Interviewer: The target is a Tir chaperone protein (CesT) family protein from Succinivibrio: MNFSKIIKKLSTVLDVELENAGGVCGIEIDGIPVIMQDCNDLILLRSDLGVLPEKNRERILSASLEANYLYQGTGGCTLAINGDTDHLCIQRYDFNERLDSPDDIAIMIQKFVYACKIWKSMLDDTNEQTTENNITKKENSLFESGIMP

The starting antibody Fv, numbered sequentially along each chain, is: VH: DVQLQESGPSLVKPSQTLSLTCSVTGDVLLTFSRSWIRKFPGNRLEYMGYVTMFDVTRYNPSLKSRISITRDTSKNQYYLDLNSVTTEDTATYYCANFFGDYWGQGTLVTVSA VL: DIVLTQSPATLSVTPGNSVSLSCRASQSVSNELHWYQQKSHESPRLLIKAASTRESGIPSRFSGSGSGTDFTLSINSVETEDFGMYFCQQSKRRIKTFGGGTKLEIK

Predicted structure:
């Protein structure tokens, strides 16, 4: 199955209009931007998770590499740094031949988005904690109900 | 698929530290149990806190001075330490992933002299 | 401190009838309200996420609605397997809170 057919089936599964723009298709799922890219016999999924902070950078990088080991912390995805943006990114590939049914395509997308949500949530948490420490007045009553975002 | 399993003592004496382990098996999806939740007699649930792969921790303010949540990634294990327990800490303790779609089976811990 | 108040505390129903369970938040949680079921001797199971999105594998007789402070879990044509505890939970704060629960029991 080629990339155009995969995108067409995905469009049906998600009930949205999708465009194959020269071997690239973008979609947003649950607030996660997903880019799908044609790599001949492979489909590559990727997402930009956000800014890689200066504080805790070594811990974040170490944790990302640890999670990539045997894919045990990423569910089969790979964490990476976009050297041009200094953002933490996540990517996954699949073989086109394994994506014959709408169910297989749906599972691929669901697993990828779930991984994105987990890692983005952790990255956002770190960034929020840094911001929280560097500013700003909060009313003391917020302590007792939880942590300020 | 993914399995979370709590383990540790079922009986702890008052003033001691309650120590539990959450073991994670299966590597299909991101299932690092990062949250601890407890259910008291009478069916009240309390979210205790979490730890991330980045070692960011956040704790329920009601437990802040007594609770520590840690991890050992080489063992795929997450730990709960609750200091200075009383009989009011008797509960079923669960580990779960942060989004709450995977839970362990729970372990009953009784605090009694 | 976001308090979730569930009502009623107990709901007795004959199988085949429909029910609605209420959850009220002390302040807006937008759509970050989730519903769990816990049957006897089982762990909590996520039913509805983000107020209205049914989790995979959950029967279509379960539905959620609401936003802000007022939320409802509806069970259309209750089945005998549906009896147990139901909890709402907010994720607007990173330290989550649960409602006190509604016990669904056979009439």
């Amino acid at each position: 199955m080629n990339f155009s057919k995969i995108i067409k089936k995905l469009s049906t599964v998600l009930d949205v209009e999708l465009e194959n723009a020269g071997g690239v298709c973008g979609i947003e799922i649950d607030g996660i931007p997903v880019i799908m890219q044609d790599c001949n016999d492979l489909i590559l999924l990727r997402s930009d998770l956000g800014v890689l902070p200066e504080k805790n950078r070594e811990r974040i990088l170490s944790a990302s590499l640890e999670a990539n080991y045997l894919y045990q912390g990423t569910g089969g995805c790979t964490l990476a740094i976009n050297g041009d943006t200094d953002h933490l990114c996540i990517q996954r590939y699949d073989f086109n031949e394994r994506l014959d049914s709408p169910d297989d395509i749906a599972i691929m997308i669901q697993k990828f988005v779930y991984a994105c949500k987990i890692w983005k949530s952790m990255l956002d948490d770190t960034n929020e904690q840094t911001t929280e420490n560097n500013i700003t007045k909060k009313e003391n009553s917020l302590f007792e109900s939880g942590i300020m975002p | 698929d993914v399995q979370l399993q709590e383990s540790g003592p079922s009986l702890v004496k008052p003033s001691q530290t309650l120590s539990l382990t959450c073991s994670v098996t299966g590597d299909v999806l991101l299932t690092f149990s990062r949250s601890w939740i407890r259910k008291f007699p009478g069916n009240r649930l309390e979210y205790m806190g979490y730890v991330t792969m980045f070692d960011v921790t956040r704790y329920n303010p009601s437990l802040k001075s007594r609770i520590s949540i840690t991890r050992d990634t080489s063992k795929n294990q997450y730990y709960l330490d609750l200091n200075s327990v009383t009989t009011e800490d008797t509960a079923t303790y669960y580990c779960a992933n942060f989004f709450g779609d995977y839970w362990g089976q729970g372990t009953l811990v009784t605090v009694s002299a | 401190d976001i308090v979730l108040t569930q009502s009623p505390a107990t709901l007795s129903v004959t199988p085949g009838n429909s029910v609605s369970l209420s959850c009220r938040a002390s302040q807006s949680v937008s759509n970050e309200l989730h519903w769990y079921q816990q049957k006897s001797h089982e762990s909590p199971r996520l039913l509805i996420k983000a107020a209205s999105t049914r989790e995979s594998g959950i029967p279509s007789r379960f539905s959620g609605s609401g936003s802000g402070t007022d939320f409802t879990l509806s069970i259309n044509s209750v089945e005998t397997e549906d009896f147990g505890m139901y909890f709402c939970q907010q994720s607007k704060r990173r330290i989550k809170t649960f409602g006190g629960g509604t016990k669904l029991e056979i009439k």

Designer: All structures and binding outcomes here are computed predictions, without experimental confirmation.

Interviewer: With H: and L: marking the binder's heavy and light chains, and target residues unprefixed, would H:T52N likely compromise the binder's hold?

Designer: Unlikely; the predicted hold tightens, and this variant becomes the working design. In CDR-H2, asparagine keeps threonine's contact with M122 and adds a hydrogen bond to D125, plausibly because its amide reaches farther.

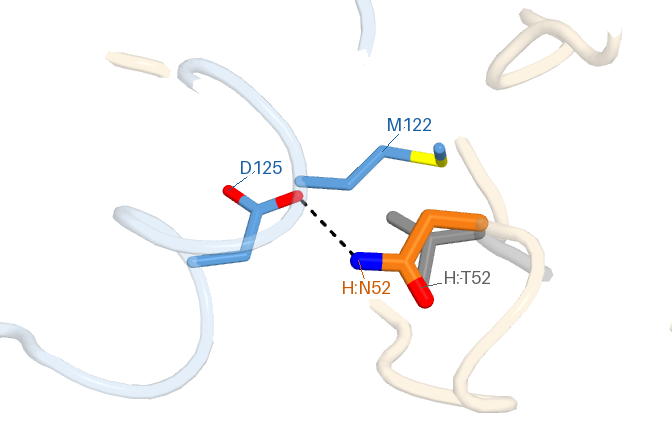
H:T52N beside M122 and D125, with the old side chain gray, the new one orange and target residues blue. Throughout, dashed lines are the polar contacts of just the one model drawn; the description keeps to bonds found in a majority of the models.

Interviewer: Is L:N31D an upgrade or a downgrade?

Designer: A predicted downgrade, so it is dropped. Neither residue at this CDR-L1 position touches the target consistently, so the contacts don't explain the loss.

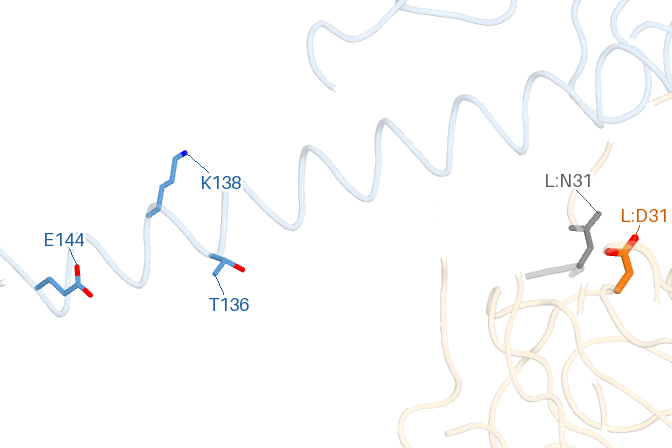
L:N31D with target residues T136, K138 and E144.

Interviewer: Does H:F32L+H:M53L+H:F98E improve modelled binding, or is it a liability?

Designer: It improves modelled binding, and all three carry forward. In CDR-H1, H:L32 trades phenylalanine's Y114 contact for W119 and M122, keeping I118. H:L53 extends from M122 to A63 and W119, and its backbone hydrogen-bonds to R59. In CDR-H3, H:E98 hydrogen-bonds to S121, which phenylalanine only grazes. Leucines seem to suit the hydrophobic patch and glutamate its polar edge, but their contributions can't be separated.

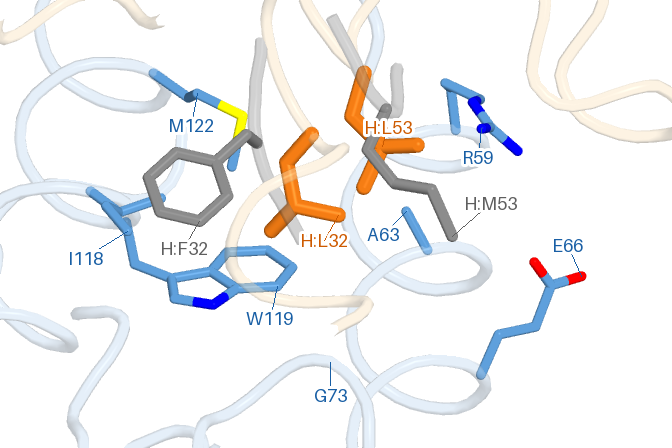
H:F32L+H:M53L with R59, A63, I118, W119 and M122.

Interviewer: Compared with the working design, does H:L30Y+H:D101E have improved predicted binding?

Designer: Yes, predicted binding improves, and both are kept. H:Y30 rests against Y114 as leucine does, while the longer H:E101 keeps aspartate's hydrogen bond to Y114 and also lies against it. H:L29 joins them, so fuller enclosure of that tyrosine may explain the gain.

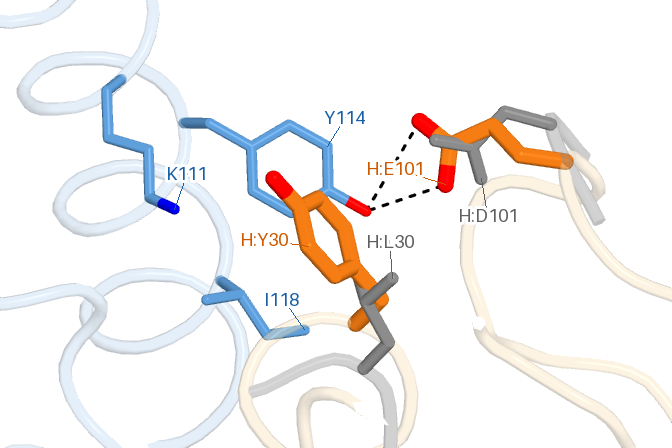
H:L30Y+H:D101E with K111, Y114 and I118.

Interviewer: Is the binder worse after H:Y30I+H:V56G+H:R58K?

Designer: Yes, it is predicted to bind far worse. H:I30 still meets Y114, but glycine gives up nearly all of H:V56's packing against D125, T126 and Q129. H:R58 forms salt bridges with D125, E128 and E132, whereas lysine keeps only E132. Arginine's broad charged group probably spans this acidic stretch better, though the blame may be shared.

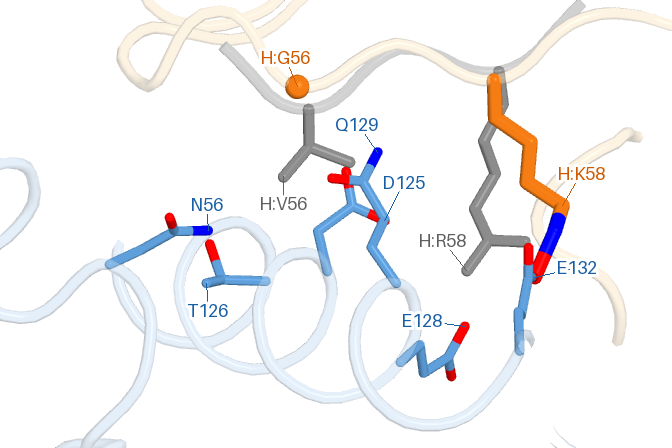
H:V56G+H:R58K with D125, T126, E128, Q129 and E132.

Interviewer: How would you describe the impact of H:D55N?

Designer: Negligible, by prediction, so the working design keeps aspartate. The salt bridge from this CDR-H2 position to R59 fades to a faint touch, suggesting that this charge pair contributes little overall.

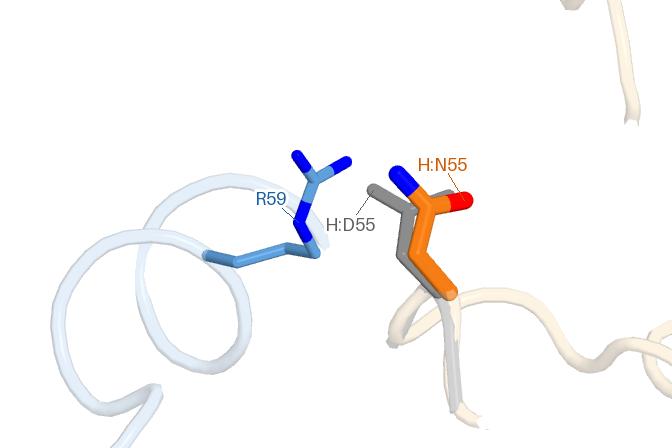
H:D55N with target residue R59.

Interviewer: Would H:Y50H+H:V56Q likely compromise the hold?

Designer: Yes, the computed hold weakens. Histidine preserves tyrosine's hydrogen bond and packing with D125, but glutamine keeps only T126, losing valine's contacts with D125 and Q129. L:R94 also stops packing against D125. Looser coverage of this helix may be responsible, though neither replacement is tested alone.

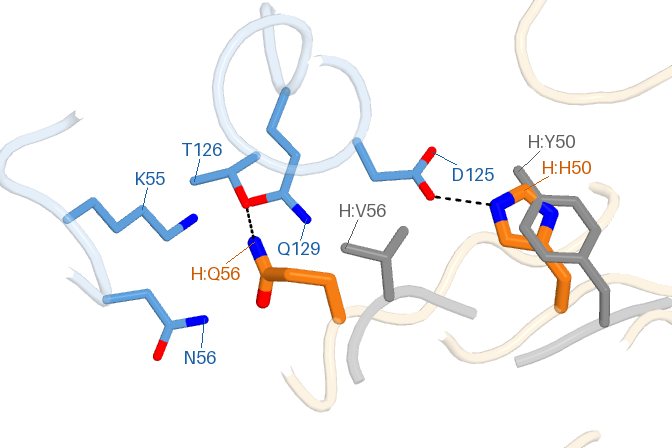
H:Y50H+H:V56Q with D125, T126 and Q129.

Interviewer: Is H:L29W+H:E101G+L:R94Q an upgrade or a downgrade?

Designer: A large predicted downgrade. Tryptophan adds G73 and G75 but loses leucine's contact with I118, and glycine abandons Y114. In CDR-L3, glutamine turns arginine's salt bridges with D125 and E128 into hydrogen bonds and releases S121. Any of these losses could matter.

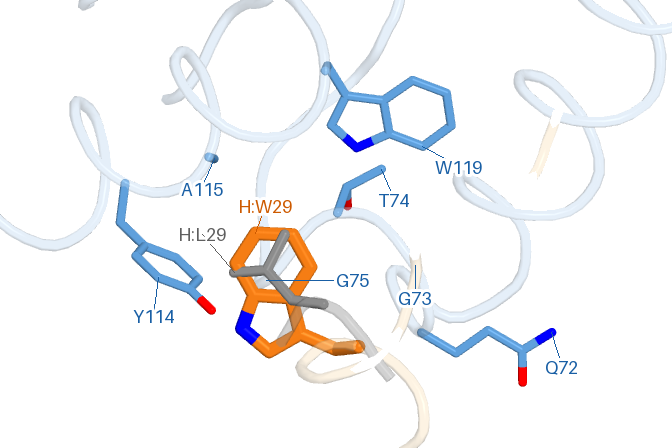
H:L29W with G73, T74, G75, Y114 and A115.

Interviewer: Does H:F99Y help, or is it a liability?

Designer: Neither; it is predicted to be neutral, and phenylalanine stays. Both rings sit against Y114 and I118 from CDR-H3, although tyrosine loses K117. The added hydroxyl seems to bring no net benefit.

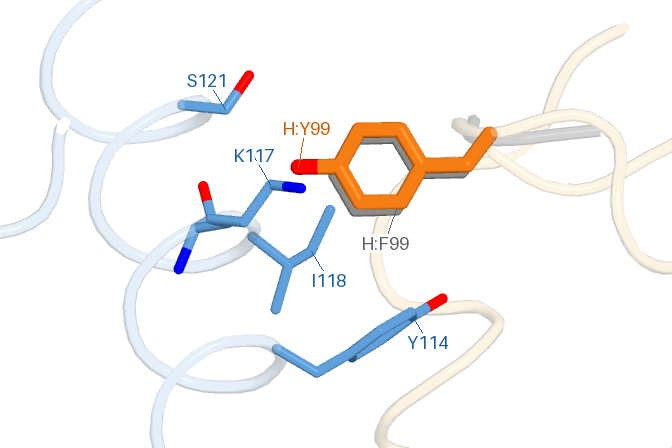
H:F99Y with Y114, K117, I118 and S121.

Interviewer: Does H:L32M+H:F54Y+H:T57L improve on the working design?

Designer: No, predicted binding declines sharply, and the binder shifts position. Methionine keeps I118 but loses W119 and M122. H:Y54 retains phenylalanine's hydrophobic partners without the backbone hydrogen bond to N56, and H:L57 loses threonine's backbone bond to Q129. The central patch may demand a precise shape, but no single cause is isolated.

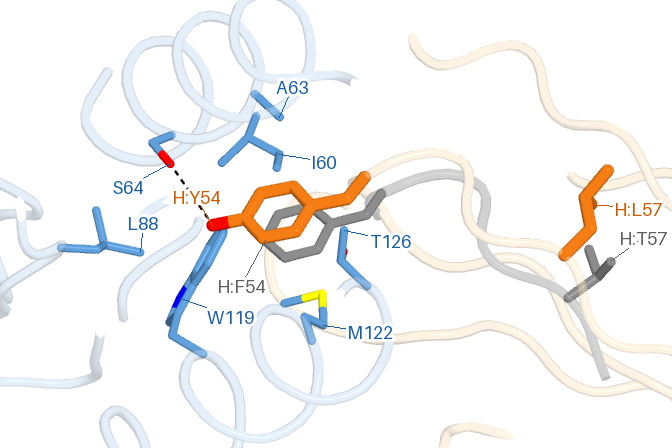
H:F54Y+H:T57L with I60, A63, W119, M122 and T126.

Interviewer: Is the binder worse after H:Y30V+H:F54N?

Designer: Yes, far worse in the predictions. Valine loses tyrosine's contact with Y114. H:F54 nestles among I60, A63, W119 and M122, whereas asparagine lets go of A63 and W119 and hydrogen-bonds to T126 and, through its backbone, R59. The new polar contacts apparently cannot make up for the lost aromatic packing.

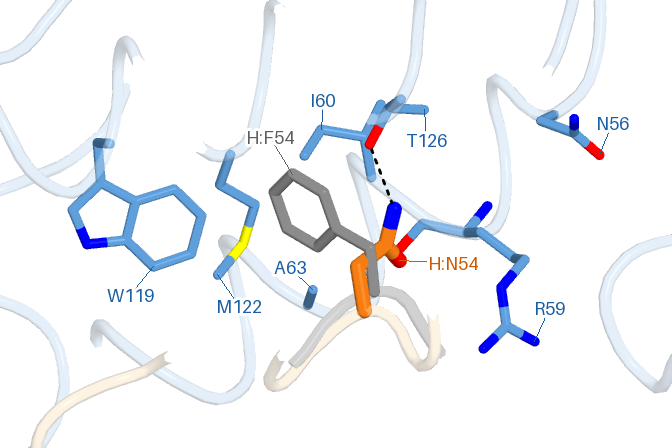
H:F54N with R59, I60, A63, W119, M122 and T126.

Interviewer: What is the impact of H:L32V+H:F54D+H:T57I?

Designer: Strongly negative, as modelled, with the binder settling differently. Valine exchanges M122 for G73, aspartate loses A63 and W119 while bonding to T126, and isoleucine loses the backbone bond to Q129. Putting a charge against a hydrophobic patch is probably costly, though the other replacements may contribute.

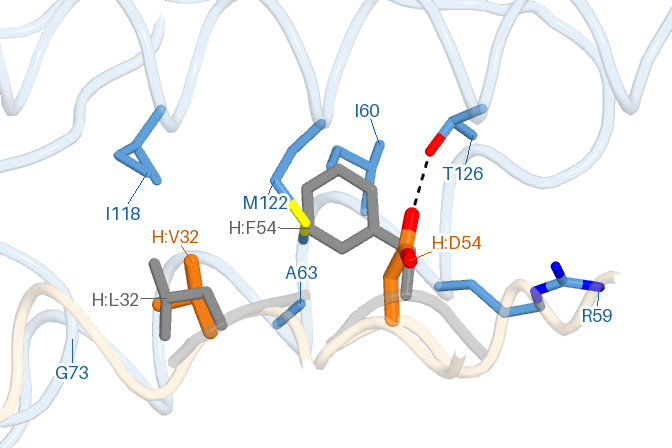
H:L32V+H:F54D with I60, A63, G73, I118, M122 and T126.

Interviewer: Would H:L29S likely compromise the hold?

Designer: Yes, it is expected to loosen. Leucine reaches from CDR-H1 to T74, Y114, A115 and I118, while serine meets only G73. A small polar side chain seems unable to fill the space between the target's loop and helix.

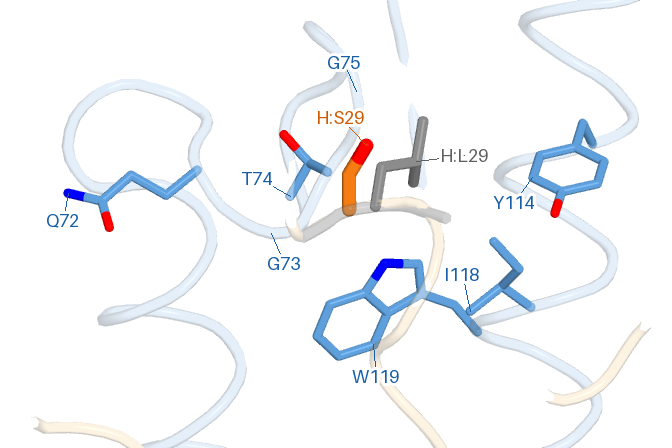
H:L29S with G73, T74, Y114 and I118.

Interviewer: Is H:D55W+H:F99W an upgrade or a downgrade?

Designer: A computed downgrade. H:W55 leans on R59 in place of the salt bridge, and H:W99 keeps phenylalanine's partners. Elsewhere, H:F54 loses its bond to N56 and H:R58 its bridge to E128. Since H:D55N is tolerated, added bulk is a likelier cause than lost charge.

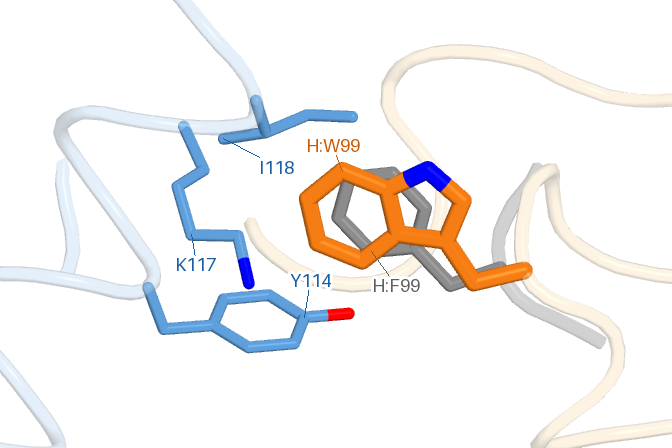
H:F99W with Y114, K117 and I118.

Interviewer: Does H:N97L help, or is it a liability?

Designer: It is a severe predicted liability. This CDR-H3 asparagine only brushes Y114, and leucine makes no lasting contact. Yet the binder moves: H:Y30 leaves Y114 for Q72 and G73, and H:L29 loses T74 and A115. Asparagine may support the loops' arrangement, since its own target contact explains little.

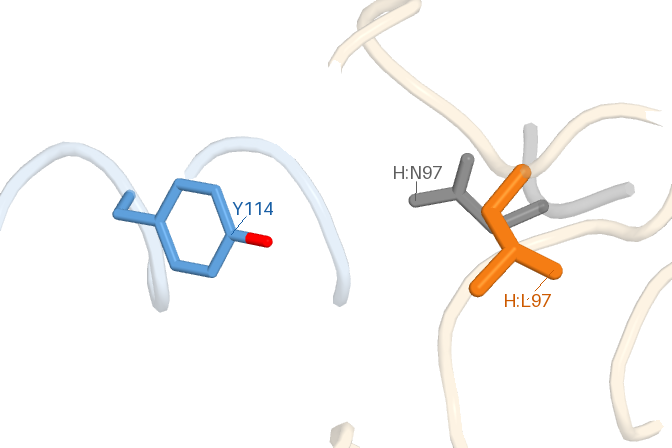
H:N97L with target residue Y114.

Interviewer: Does H:L32K improve on the working design?

Designer: No, modelled binding falls steeply. Leucine fits against I118, W119 and M122, whereas lysine merely skims I118, and H:L29 also loses Y114 and A115. This nonpolar surface probably offers nothing to offset burying a charge.

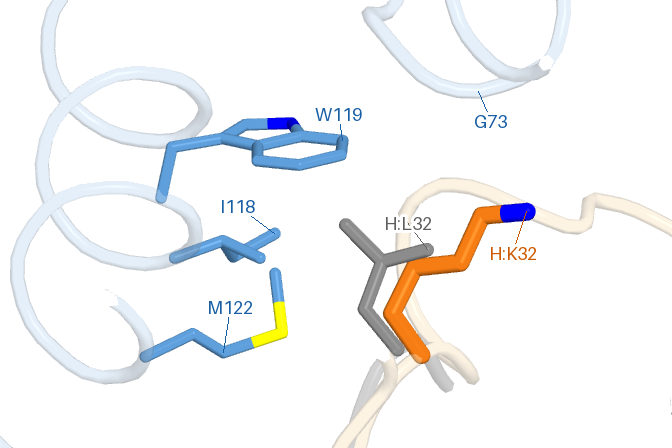
H:L32K with G73, I118, W119 and M122.

Interviewer: Which design comes out best, and what does this target want?

Designer: The best carries H:L30Y+H:F32L+H:T52N+H:M53L+H:F98E+H:D101E, with a confidently modelled interface and far better predicted binding than the start: VH: DVQLQESGPSLVKPSQTLSLTCSVTGDVLYTLSRSWIRKFPGNRLEYMGYVNLFDVTRYNPSLKSRISITRDTSKNQYYLDLNSVTTEDTATYYCANEFGEYWGQGTLVTVSA VL: DIVLTQSPATLSVTPGNSVSLSCRASQSVSNELHWYQQKSHESPRLLIKAASTRESGIPSRFSGSGSGTDFTLSINSVETEDFGMYFCQQSKRRIKTFGGGTKLEIK

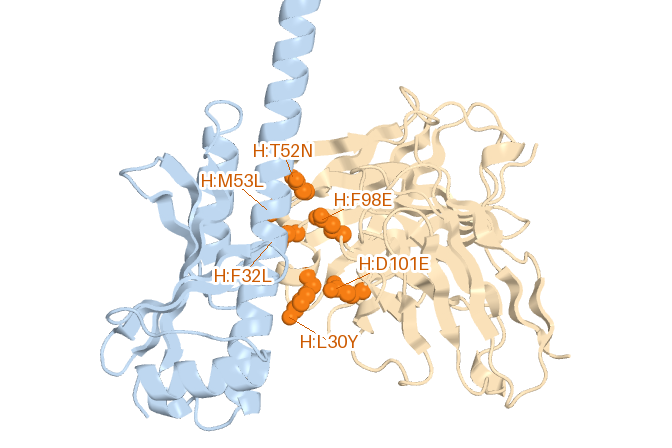
The final complex, with the target pale blue, the binder pale orange and replaced side chains as orange spheres.

Designer: The predictions favor a hydrophobic center, with leucines at H:29, H:32 and H:53 and phenylalanine at H:54, together covering I60, A63, A115, I118, W119 and M122. Around Y114, they favor aromatic H:Y30 and H:F99 with hydrogen-bonding H:E101, and asparagine retained at H:97.

Along the polar stretch, they favor H:E98 at S121, H:Y50 and H:V56 against D125, and arginines at H:58 and L:94 facing the acidic residues. Asparagine is preferred to threonine at H:52, although its D125 bond comes and goes and is absent from the final model.

H:D55N and H:F99Y appear tolerated. Single replacements argue against lysine at H:32, serine at H:29, leucine at H:97 and aspartate at L:31. Combined variants argue, less specifically, against making H:54 more polar, giving up those arginines, or introducing glycine or tryptophan at the contacts tried.